User: The target is the glycerol operon regulatory protein from Streptomyces, and the binder is an 83-residue minibinder.

Target: MRLLEAVASHEEGAPAKQLAREAGLALPTAYHLLRTLAHEGYLRKEKGLFVLGAAAERLGGSATQQNRRGMITDALQHWRDAIGVPVYFSVYREGEIEVVAVADTPGNPAVAEWADFRETGHAHAIGQCLLAQLDDESRRDHLDRYPAYSITPYTVRDDRSLLRRLNELGRMQPVVERQEYALGTVCAAFPITVGSTAATMAVSLPSHQAGRLLPAARQLQNEVGKLVRTLAFSISI

Starting design: MEEYIRELERIKREAKDKQLRSRLQFIINRIRNVPDEYLAHVVSGAIHVLDKMAAREDDPEDRRVIRRFARVLERLLAELESR

Predicted starting complex, target first:
């Protein structure tokens, strides 16, 4: 059930619990989305009920890039808290890996960027997932600018080895990376569709907690899938 | 080993940029804690990363810090490979 359609179907508004149920969302996820949409003016809250706001009525909203980053950051923080691990959103834009937003805590910190993430895409799950989504020409162009080299015993040795791995992996497959960027760390990244832009969501854990990695990645993937479906419908109103 | 670590920590403290100091500290911690069988590989990888960092560093003082740090690791690597 789509969240904004659910709101629109209640002329006098509806409470978050009812909207969550109708949209098929867990209540914490629905509440986070409702707060974000209200913050952006697409909804407003009156006496505990959510109704459509002025921004939804104006249509053609030119939400700034700043506002989109704020929404993404809020969503990541919610998922970080629900799953209990660092969460990353990244894109491949203009030939570069861009880590758009990261949500972590002091007790569960994100992987330290001890080597520049942009230059070491061959070594981390985010980069491998993004590069796997590119065609052969774009992958080779990336590696001409950022050659693959081993920075742990587990990192691929060179460009040829990386390209072979990416070909075997497939374009839209999740990546598990174990200690290839930093010893003691495991990461998982999965592709997501953002228009025509290659994008990924990822989680990380200490390697001694590796058993939690795939469950955490699957939970994040499920939550992201719910949000994408909700946002796609909401934009159409 | 302790002598190398002490020298690396001294050079790290000369870095002006906080992010640079944090990255250098990360390398020190890895070298201190990595199993011996991986040590040469980790040191070699760190040298490569430091070369990239130096090439991008605009501040000549911090660039010099990075290069000095890498040179200490090169000496350590040479010692490890001679064993």
């Amino acid at each position: 059930m789509r969240l904004l359609e659910a709101v629109a179907s209640h002329e006098e508004g509806a409470p978050a619990k009812q909207l969550a149920r109708e949209a098929g969302l867990a209540l914490p996820t629905a509440y986070h989305l409702l707060r974000t949409l209200a913050h952006e003016g697409y909804l407003r809250k009156e006496k505990g009920l959510f109704v459509l706001g002025a921004a939804a009525e104006r249509l053609g909203g030119s939400a700034t890039q700043q506002n989109r980053r704020g929404m993404i950051t809020d969503a990541l923080q919610h998922w970080r808290d629900a799953i209990g691990v660092p969460v990353y959103f990244s894109v491949y834009r203009e030939g570069e890996i861009e880590v758009v937003a990261v949500a972590d805590t002091p007790g569960n910190p994100a992987v330290a960027e001890w080597a520049d993430f942009r230059e070491t895409g061959h070594a981390h799950a985010i980069g491998q997932c993004l590069l796997a989504q590119l065609d052969d020409e774009s992958r080779r162009d990336h590696l001409d600018r950022y050659p693959a080299y081993s920075i742990t015993p587990y990192t691929v040795r060179d460009d040829r080895s990386l390209l072979r791995r990416l070909n075997e992996l497939g374009r839209m497959q999740p990546v598990v990376e174990r200690q290839e960027y930093a010893l003691g760390t495991v990461c998982a990244a999965f592709p997501i569709t953002v228009g025509s832009t290659a994008a990924t969501m990822a989680v990380s854990l200490p390697s001694h907690q590796a058993g939690r990695l795939l469950p955490a990645a699957r939970q994040l993937q499920n939550e992201v899938g719910k949000l994408v479906r909700t946002l796609a419908f909401s934009i159409s109103i | 080993m302790e002598e190398y670590i002490r020298e690396l920590e001294r050079i790290k403290r000369e870095a002006k940029d906080k992010q640079l100091r944090s990255r250098l500290q990360f390398i020190i911690n890895r070298i201190r804690n990595v199993p011996d069988e991986y040590l040469a590989h980790v040191v070699s990888g760190a040298i490569h990363v430091l070369d990239k960092m130096a090439a991008r560093e605009d501040d000549p003082e911090d660039r010099r810090v990075i290069r000095r740090f890498a040179r200490v690791l090169e000496r350590l690597l040479a010692e490890l490979e001679s064993r």

How does the design sit on the target?

Advisor: Every structure and outcome here comes from computation, with nothing measured in an experiment. The binder presents helices 2 and 3 and their connecting loop to a surface made mostly of target loops. Binder R23, F26, I27 and V49 gather around target W114. Binder Y38 and H41 meet the target stretch from S150 to Y154, and binder H48 rests against target Y149. Binder R23 and R56 form salt bridges with target E113 and E119, respectively.

User: Call the best design so far the incumbent. The first trial makes the replacements H48W/R56E in the starting design. What happens?

Advisor: H48 lies against target Y149, while R56 pairs with target E119 near the positive R118. The predicted effect is strongly negative, and the model finds no reliable placement. Glutamate may repel E119, and tryptophan may crowd Y149, but their effects cannot be separated.

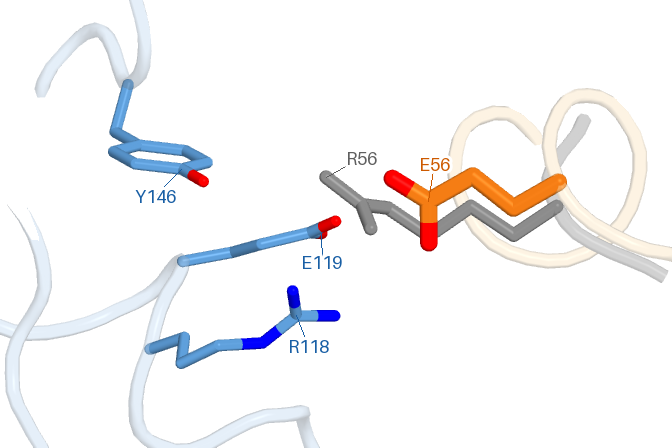
R56E is shown with target R118, E119 and Y146, with the old side chain gray, the new one orange and target residues blue. The close-ups each come from a single predicted structure, whose polar contacts are dashed; the discussion ignores those that don't recur across predictions.

User: What about I27V/A46P?

Advisor: I27 sits against target W114, which A46 only grazes. This pair underperforms in silico, and its binding position is uncertain. Proline probably disturbs helix 3, since it cannot donate a backbone hydrogen bond, and valine may cover the tryptophan less well. The starting design remains the incumbent.

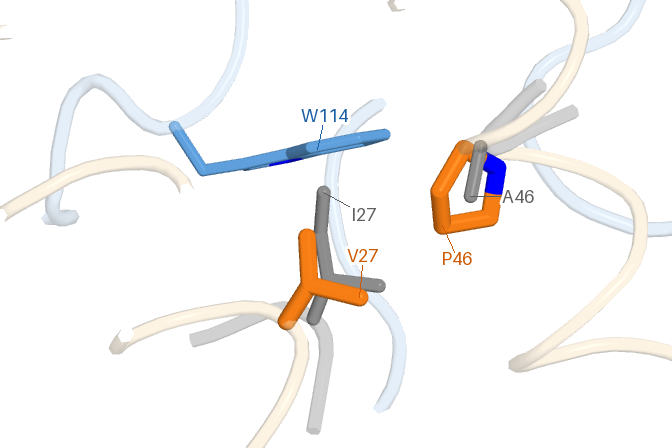
I27V and A46P are shown with target W114.

User: And R30M/Y38H?

Advisor: R30 brushes target L183, while Y38 contacts target P153 and hydrogen-bonds to Y154. The pair is favored by the calculation and becomes the incumbent. M30 now lies against target W114, and H38 keeps the P153 contact without the hydrogen bond. Binder F26 also reaches target A182, and binder V34 reaches L183. A flexible, uncharged methionine plausibly suits this nonpolar patch better than arginine, though either replacement could be responsible.

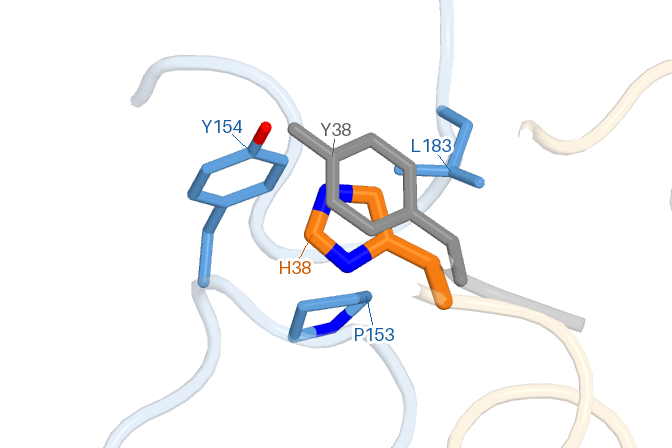
Y38H is shown with target P153, Y154 and L183.

User: How does R23M/H48Y fare?

Advisor: R23 touches target W114 and holds E113 through a salt bridge and a backbone hydrogen bond, while H48 meets target Y149. The variant is much less likely to bind, by the model, with no dependable structure to inspect. Methionine cannot supply arginine's polar interactions, which is a likely cost, and the larger tyrosine may also fit poorly.

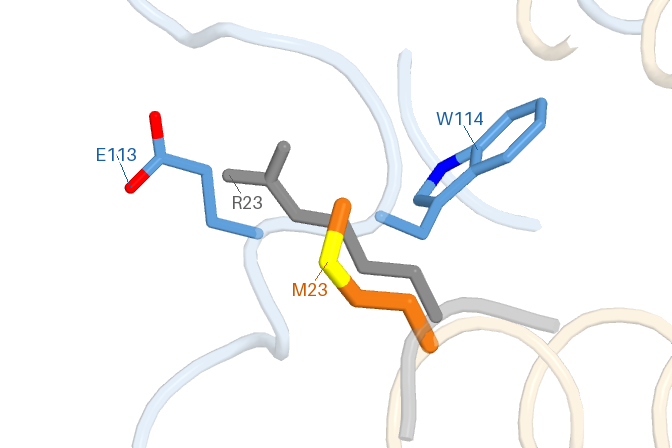
R23M is shown with target E113 and W114.

User: What does I27L/R56I do?

Advisor: I27 contacts target W114, and in the incumbent R56 forms salt bridges with target D116 and E119. The modelled interaction gets much weaker. L27 still meets W114, but I56 has no lasting contact. Binder R23 also loses its salt bridge to target E113, and binder H41 its hydrogen bond to target T152. Removing a positive charge beside acidic residues seems the likeliest cause, although leucine may contribute.

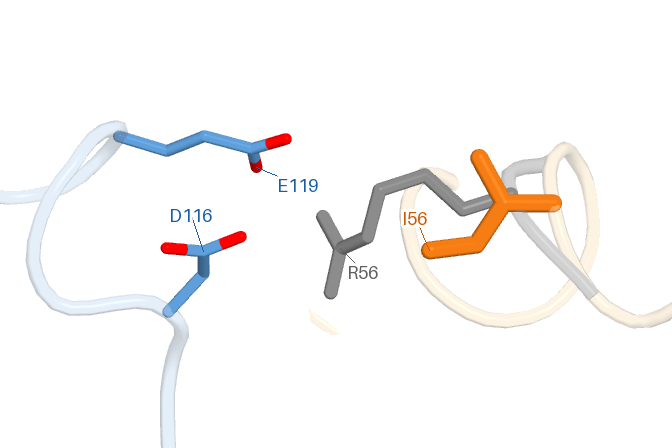
R56I is shown with target D116 and E119.

User: Suppose the replacements are F26W/I27L/H41L/A46V.

Advisor: F26 touches target A112, W114 and A182, and I27 also meets W114. H41 hydrogen-bonds to target S150 and the T152 backbone, while A46 has no stable partner. The combination is disfavored by the calculation. W26 loses A112, L27 keeps W114, and V46 stays out of contact. L41 touches S150, but its side chain cannot make hydrogen bonds, and binder R23 loses its salt bridge. These missing polar contacts may explain the result, though no single replacement can be blamed.

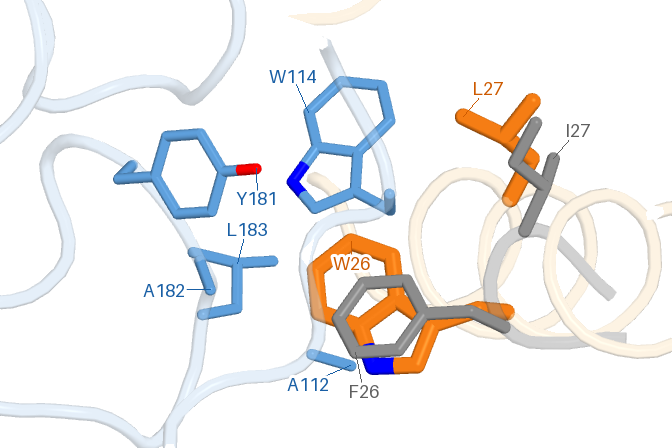
F26W and I27L are shown with target A112, W114, Y181, A182 and L183.

User: What about F26N alone?

Advisor: F26 has its ring against target A112, W114 and A182. The variant outperforms the incumbent in silico and takes its place. N26 gives up A182, keeps A112 and W114, and hydrogen-bonds to the backbone of target E113. Binder R23 loses its own bond to that backbone and its W114 contact, but gains a salt bridge with target D116. The exposed loop backbone apparently suits a small amide better than an aromatic ring.

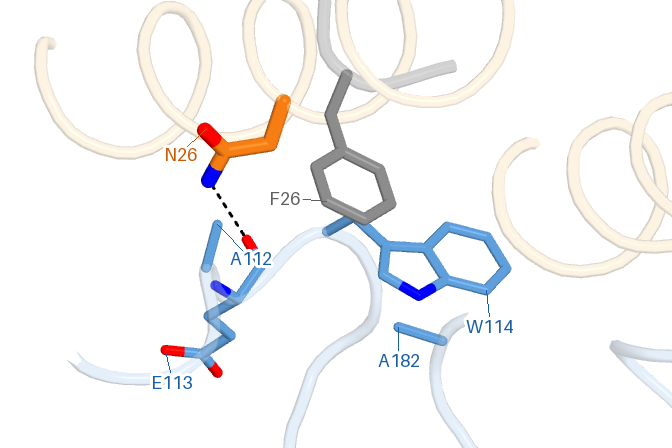
F26N is shown with target A112, E113, W114 and A182.

User: How does M30R/H48Q compare?

Advisor: M30 leans on target W114, and H48 on target Y149. Here the predicted effect is negative. Both new residues keep those partners, so the contacts do not explain the decline. Returning a charge to the nonpolar surroundings of position 30 may be costly, but glutamine could matter too.

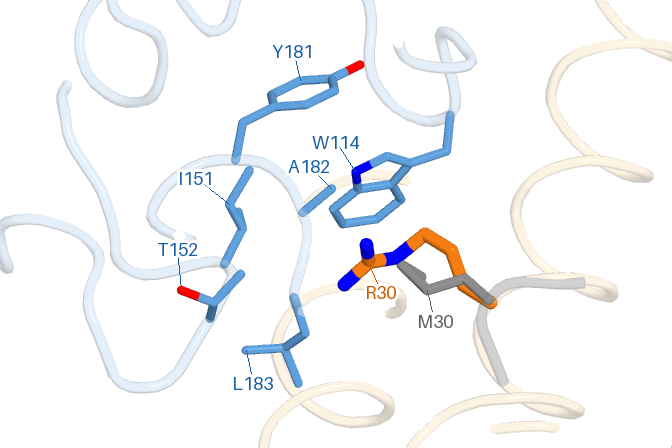
M30R is shown with target W114, I151, T152, Y181, A182 and L183.

User: And G45L/R56Y?

Advisor: G45 skims target S150 and I151, and R56 pairs with target E119. This variant underperforms badly in silico, and the model cannot settle on a bound arrangement. Leucine may be too large for the space over glycine, while tyrosine removes the charge that complements E119.

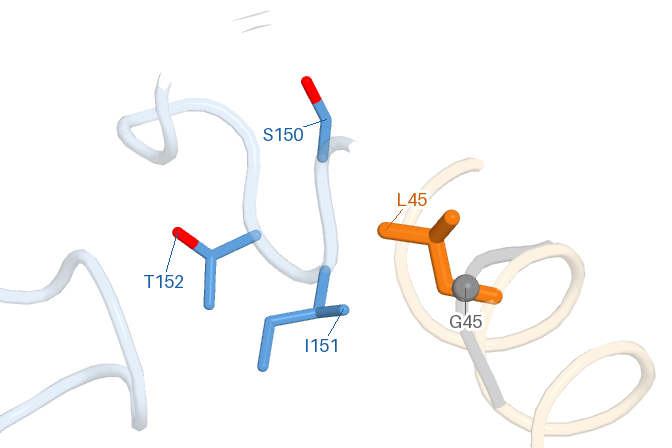
G45L is shown with target S150, I151 and T152.

User: What comes of V43S/K52R?

Advisor: V43 makes no consistent target contact, and K52 rests on target Y149. The modelled interaction gets stronger, so both replacements are carried forward. S43 remains off the interface, while R52 keeps Y149 and adds a salt bridge with target E119. Binder R23 regains target W114 and the E113 backbone, letting go of its D116 salt bridge. Arginine's longer reach and broad charged group probably help, although this trial does not isolate it.

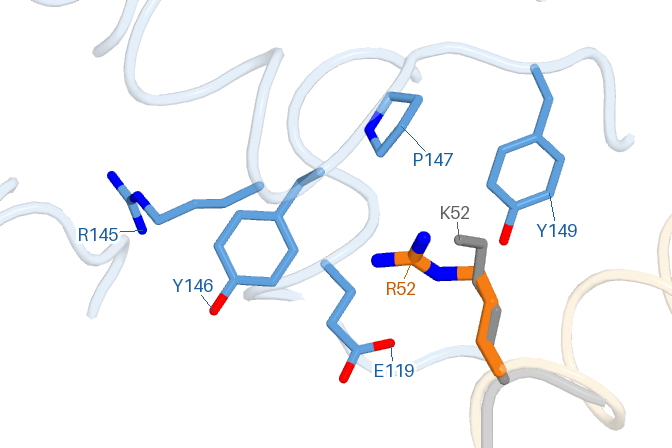
K52R is shown with target E119, R145, Y146, P147 and Y149.

User: Then what does R52I do?

Advisor: R52 engages both target E119 and Y149. With isoleucine, the design is less likely to bind, by the model. I52 still touches Y149 but cannot form the salt bridge, and binder R23 loses its hydrogen bond to target E113. As a lone replacement, this suggests that nonpolar contact at position 52 is no substitute for a charge that reaches E119. R52 stays.

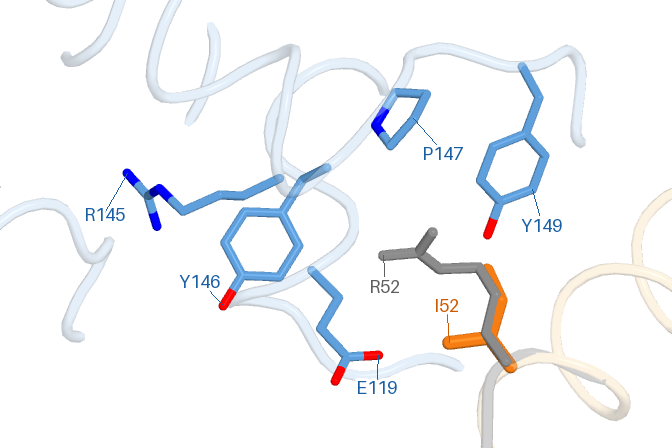
R52I is shown with target E119, R145, Y146, P147 and Y149.

User: How about G45A/V49I?

Advisor: G45 lies just within reach of target Y149, S150 and I151, while V49 contacts target W114, A115 and Y149. The predicted effect is positive, making this the incumbent. A45 settles against I151, and I49 keeps valine's partners. Binder M30 also gains target A182, and binder V42 gains W114. Each replacement adds just one carbon, which plausibly fills small gaps without the crowding suspected for leucine at position 45.

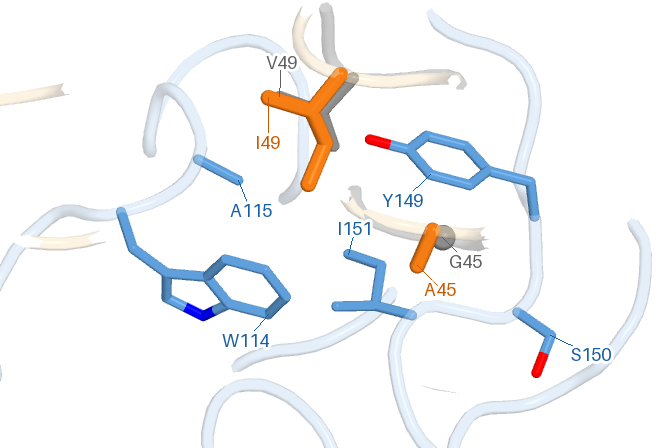
V49I and G45A are shown with target W114, A115, Y149, S150 and I151.

User: What happens with R23E?

Advisor: R23 touches target E113, W114 and D116, with a salt bridge and a backbone hydrogen bond to E113. Reversing its charge is disfavored by the calculation. E23 has none of those contacts and only a glancing one with target K47, suggesting that the binder has shifted. Repulsion from the acidic E113 and D116 is the likely reason.

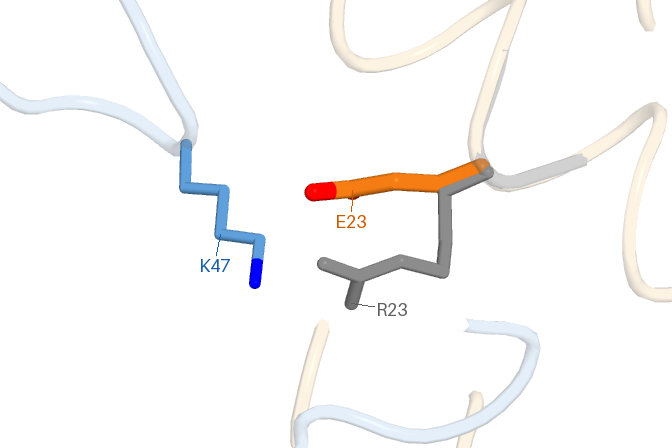
R23E is shown with target K47, with the old binder superimposed on the new pose.

User: And K12R?

Advisor: K12 is in helix 1 and has no regular contact with the target. The prediction is essentially unchanged, so the incumbent stays. R12 finds no partner either, as might be expected of a swap that preserves charge away from the interface.

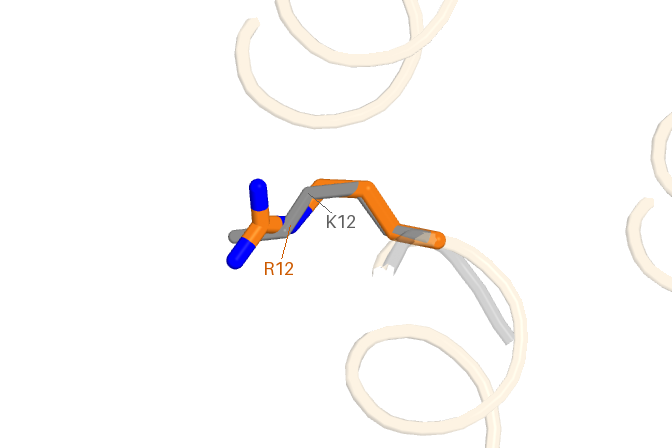
K12R is shown, with no target residue near enough to draw.

User: What about N33D/A40E?

Advisor: Neither N33 in helix 2 nor A40 in helix 3 holds a target contact. The calculation is about neutral on this pair, and it is not kept. Neither new acid engages the target, which probably explains the tolerance. Binder R56 comes near the like-charged target R118 without an evident net cost.

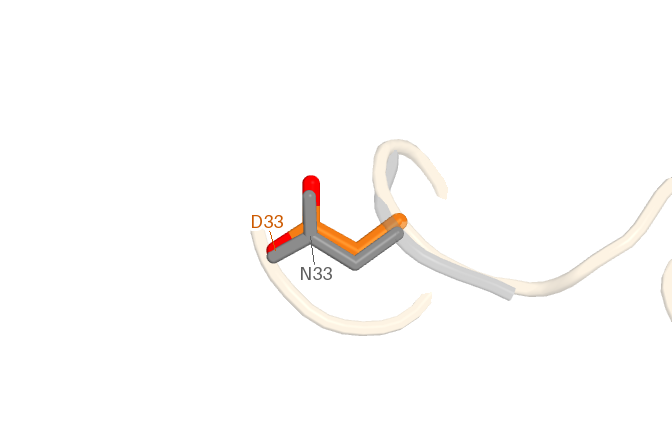
N33D is shown, with no target residue within drawing range.

User: How does V34A/V42I/F69A/E81R fare?

Advisor: V34, in the binder's loop, touches target L183, and V42 touches target W114. F69 and E81, in helix 4, lie outside the interface. This design is more likely to bind, by the model, and becomes the incumbent. A34 loses its contact, but I42 spans target W114, T152 and L183, while A69 and R81 have no target partners. Isoleucine may fill that patch more completely, though the other replacements could share the credit.

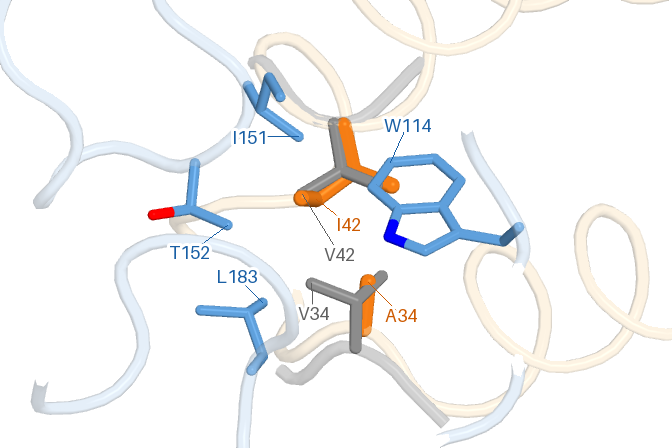
V42I and V34A are shown with target W114, I151, T152 and L183.

User: Which design is best overall?

Advisor: The incumbent from that trial far outperforms the start in silico, and its interface is predicted with confidence. It carries F26N/R30M/V34A/Y38H/V42I/V43S/G45A/V49I/K52R/F69A/E81R.

Final design: MEEYIRELERIKREAKDKQLRSRLQNIINMIRNAPDEHLAHISSAAIHILDRMAAREDDPEDRRVIRRAARVLERLLAELRSR

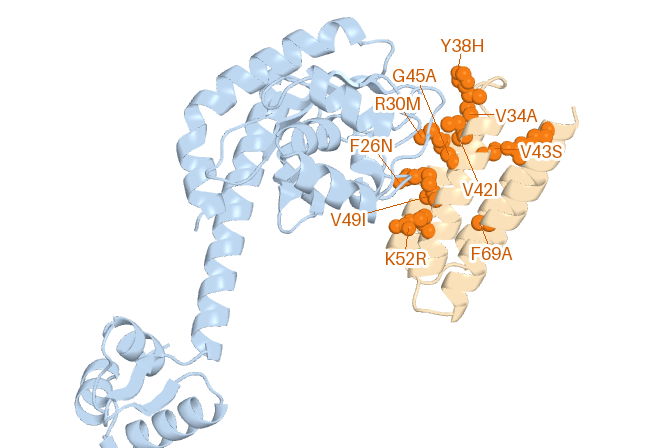
The whole final complex is shown with the target pale blue, the binder pale orange and side chains that differ from the start as orange spheres.

User: So what does this target want from a binder?

Advisor: The predictions favor medium-sized nonpolar side chains around target W114, supplied by binder I27, M30, I42 and I49, with a small A45 against target I151. Around that core they favor polar partners for the target's loops: binder N26 bonds to the E113 backbone, and binder H41 to S150 and the T152 backbone. Binder H38 covers target P153 and L183, and binder H48 covers target Y149. They also favor arginines facing the target's acids, with binder R23 at E113 and binder R52 and R56 at E119.

The clearest things to avoid, by the model, are reversing the charge at binder position 23 and removing it at 52. Designs that replace R56, H48, H41 or I27, or introduce tryptophan at 26, leucine at 45 or proline at 46, are also disfavored, though each of those replacements comes with others, so its own cost is less certain.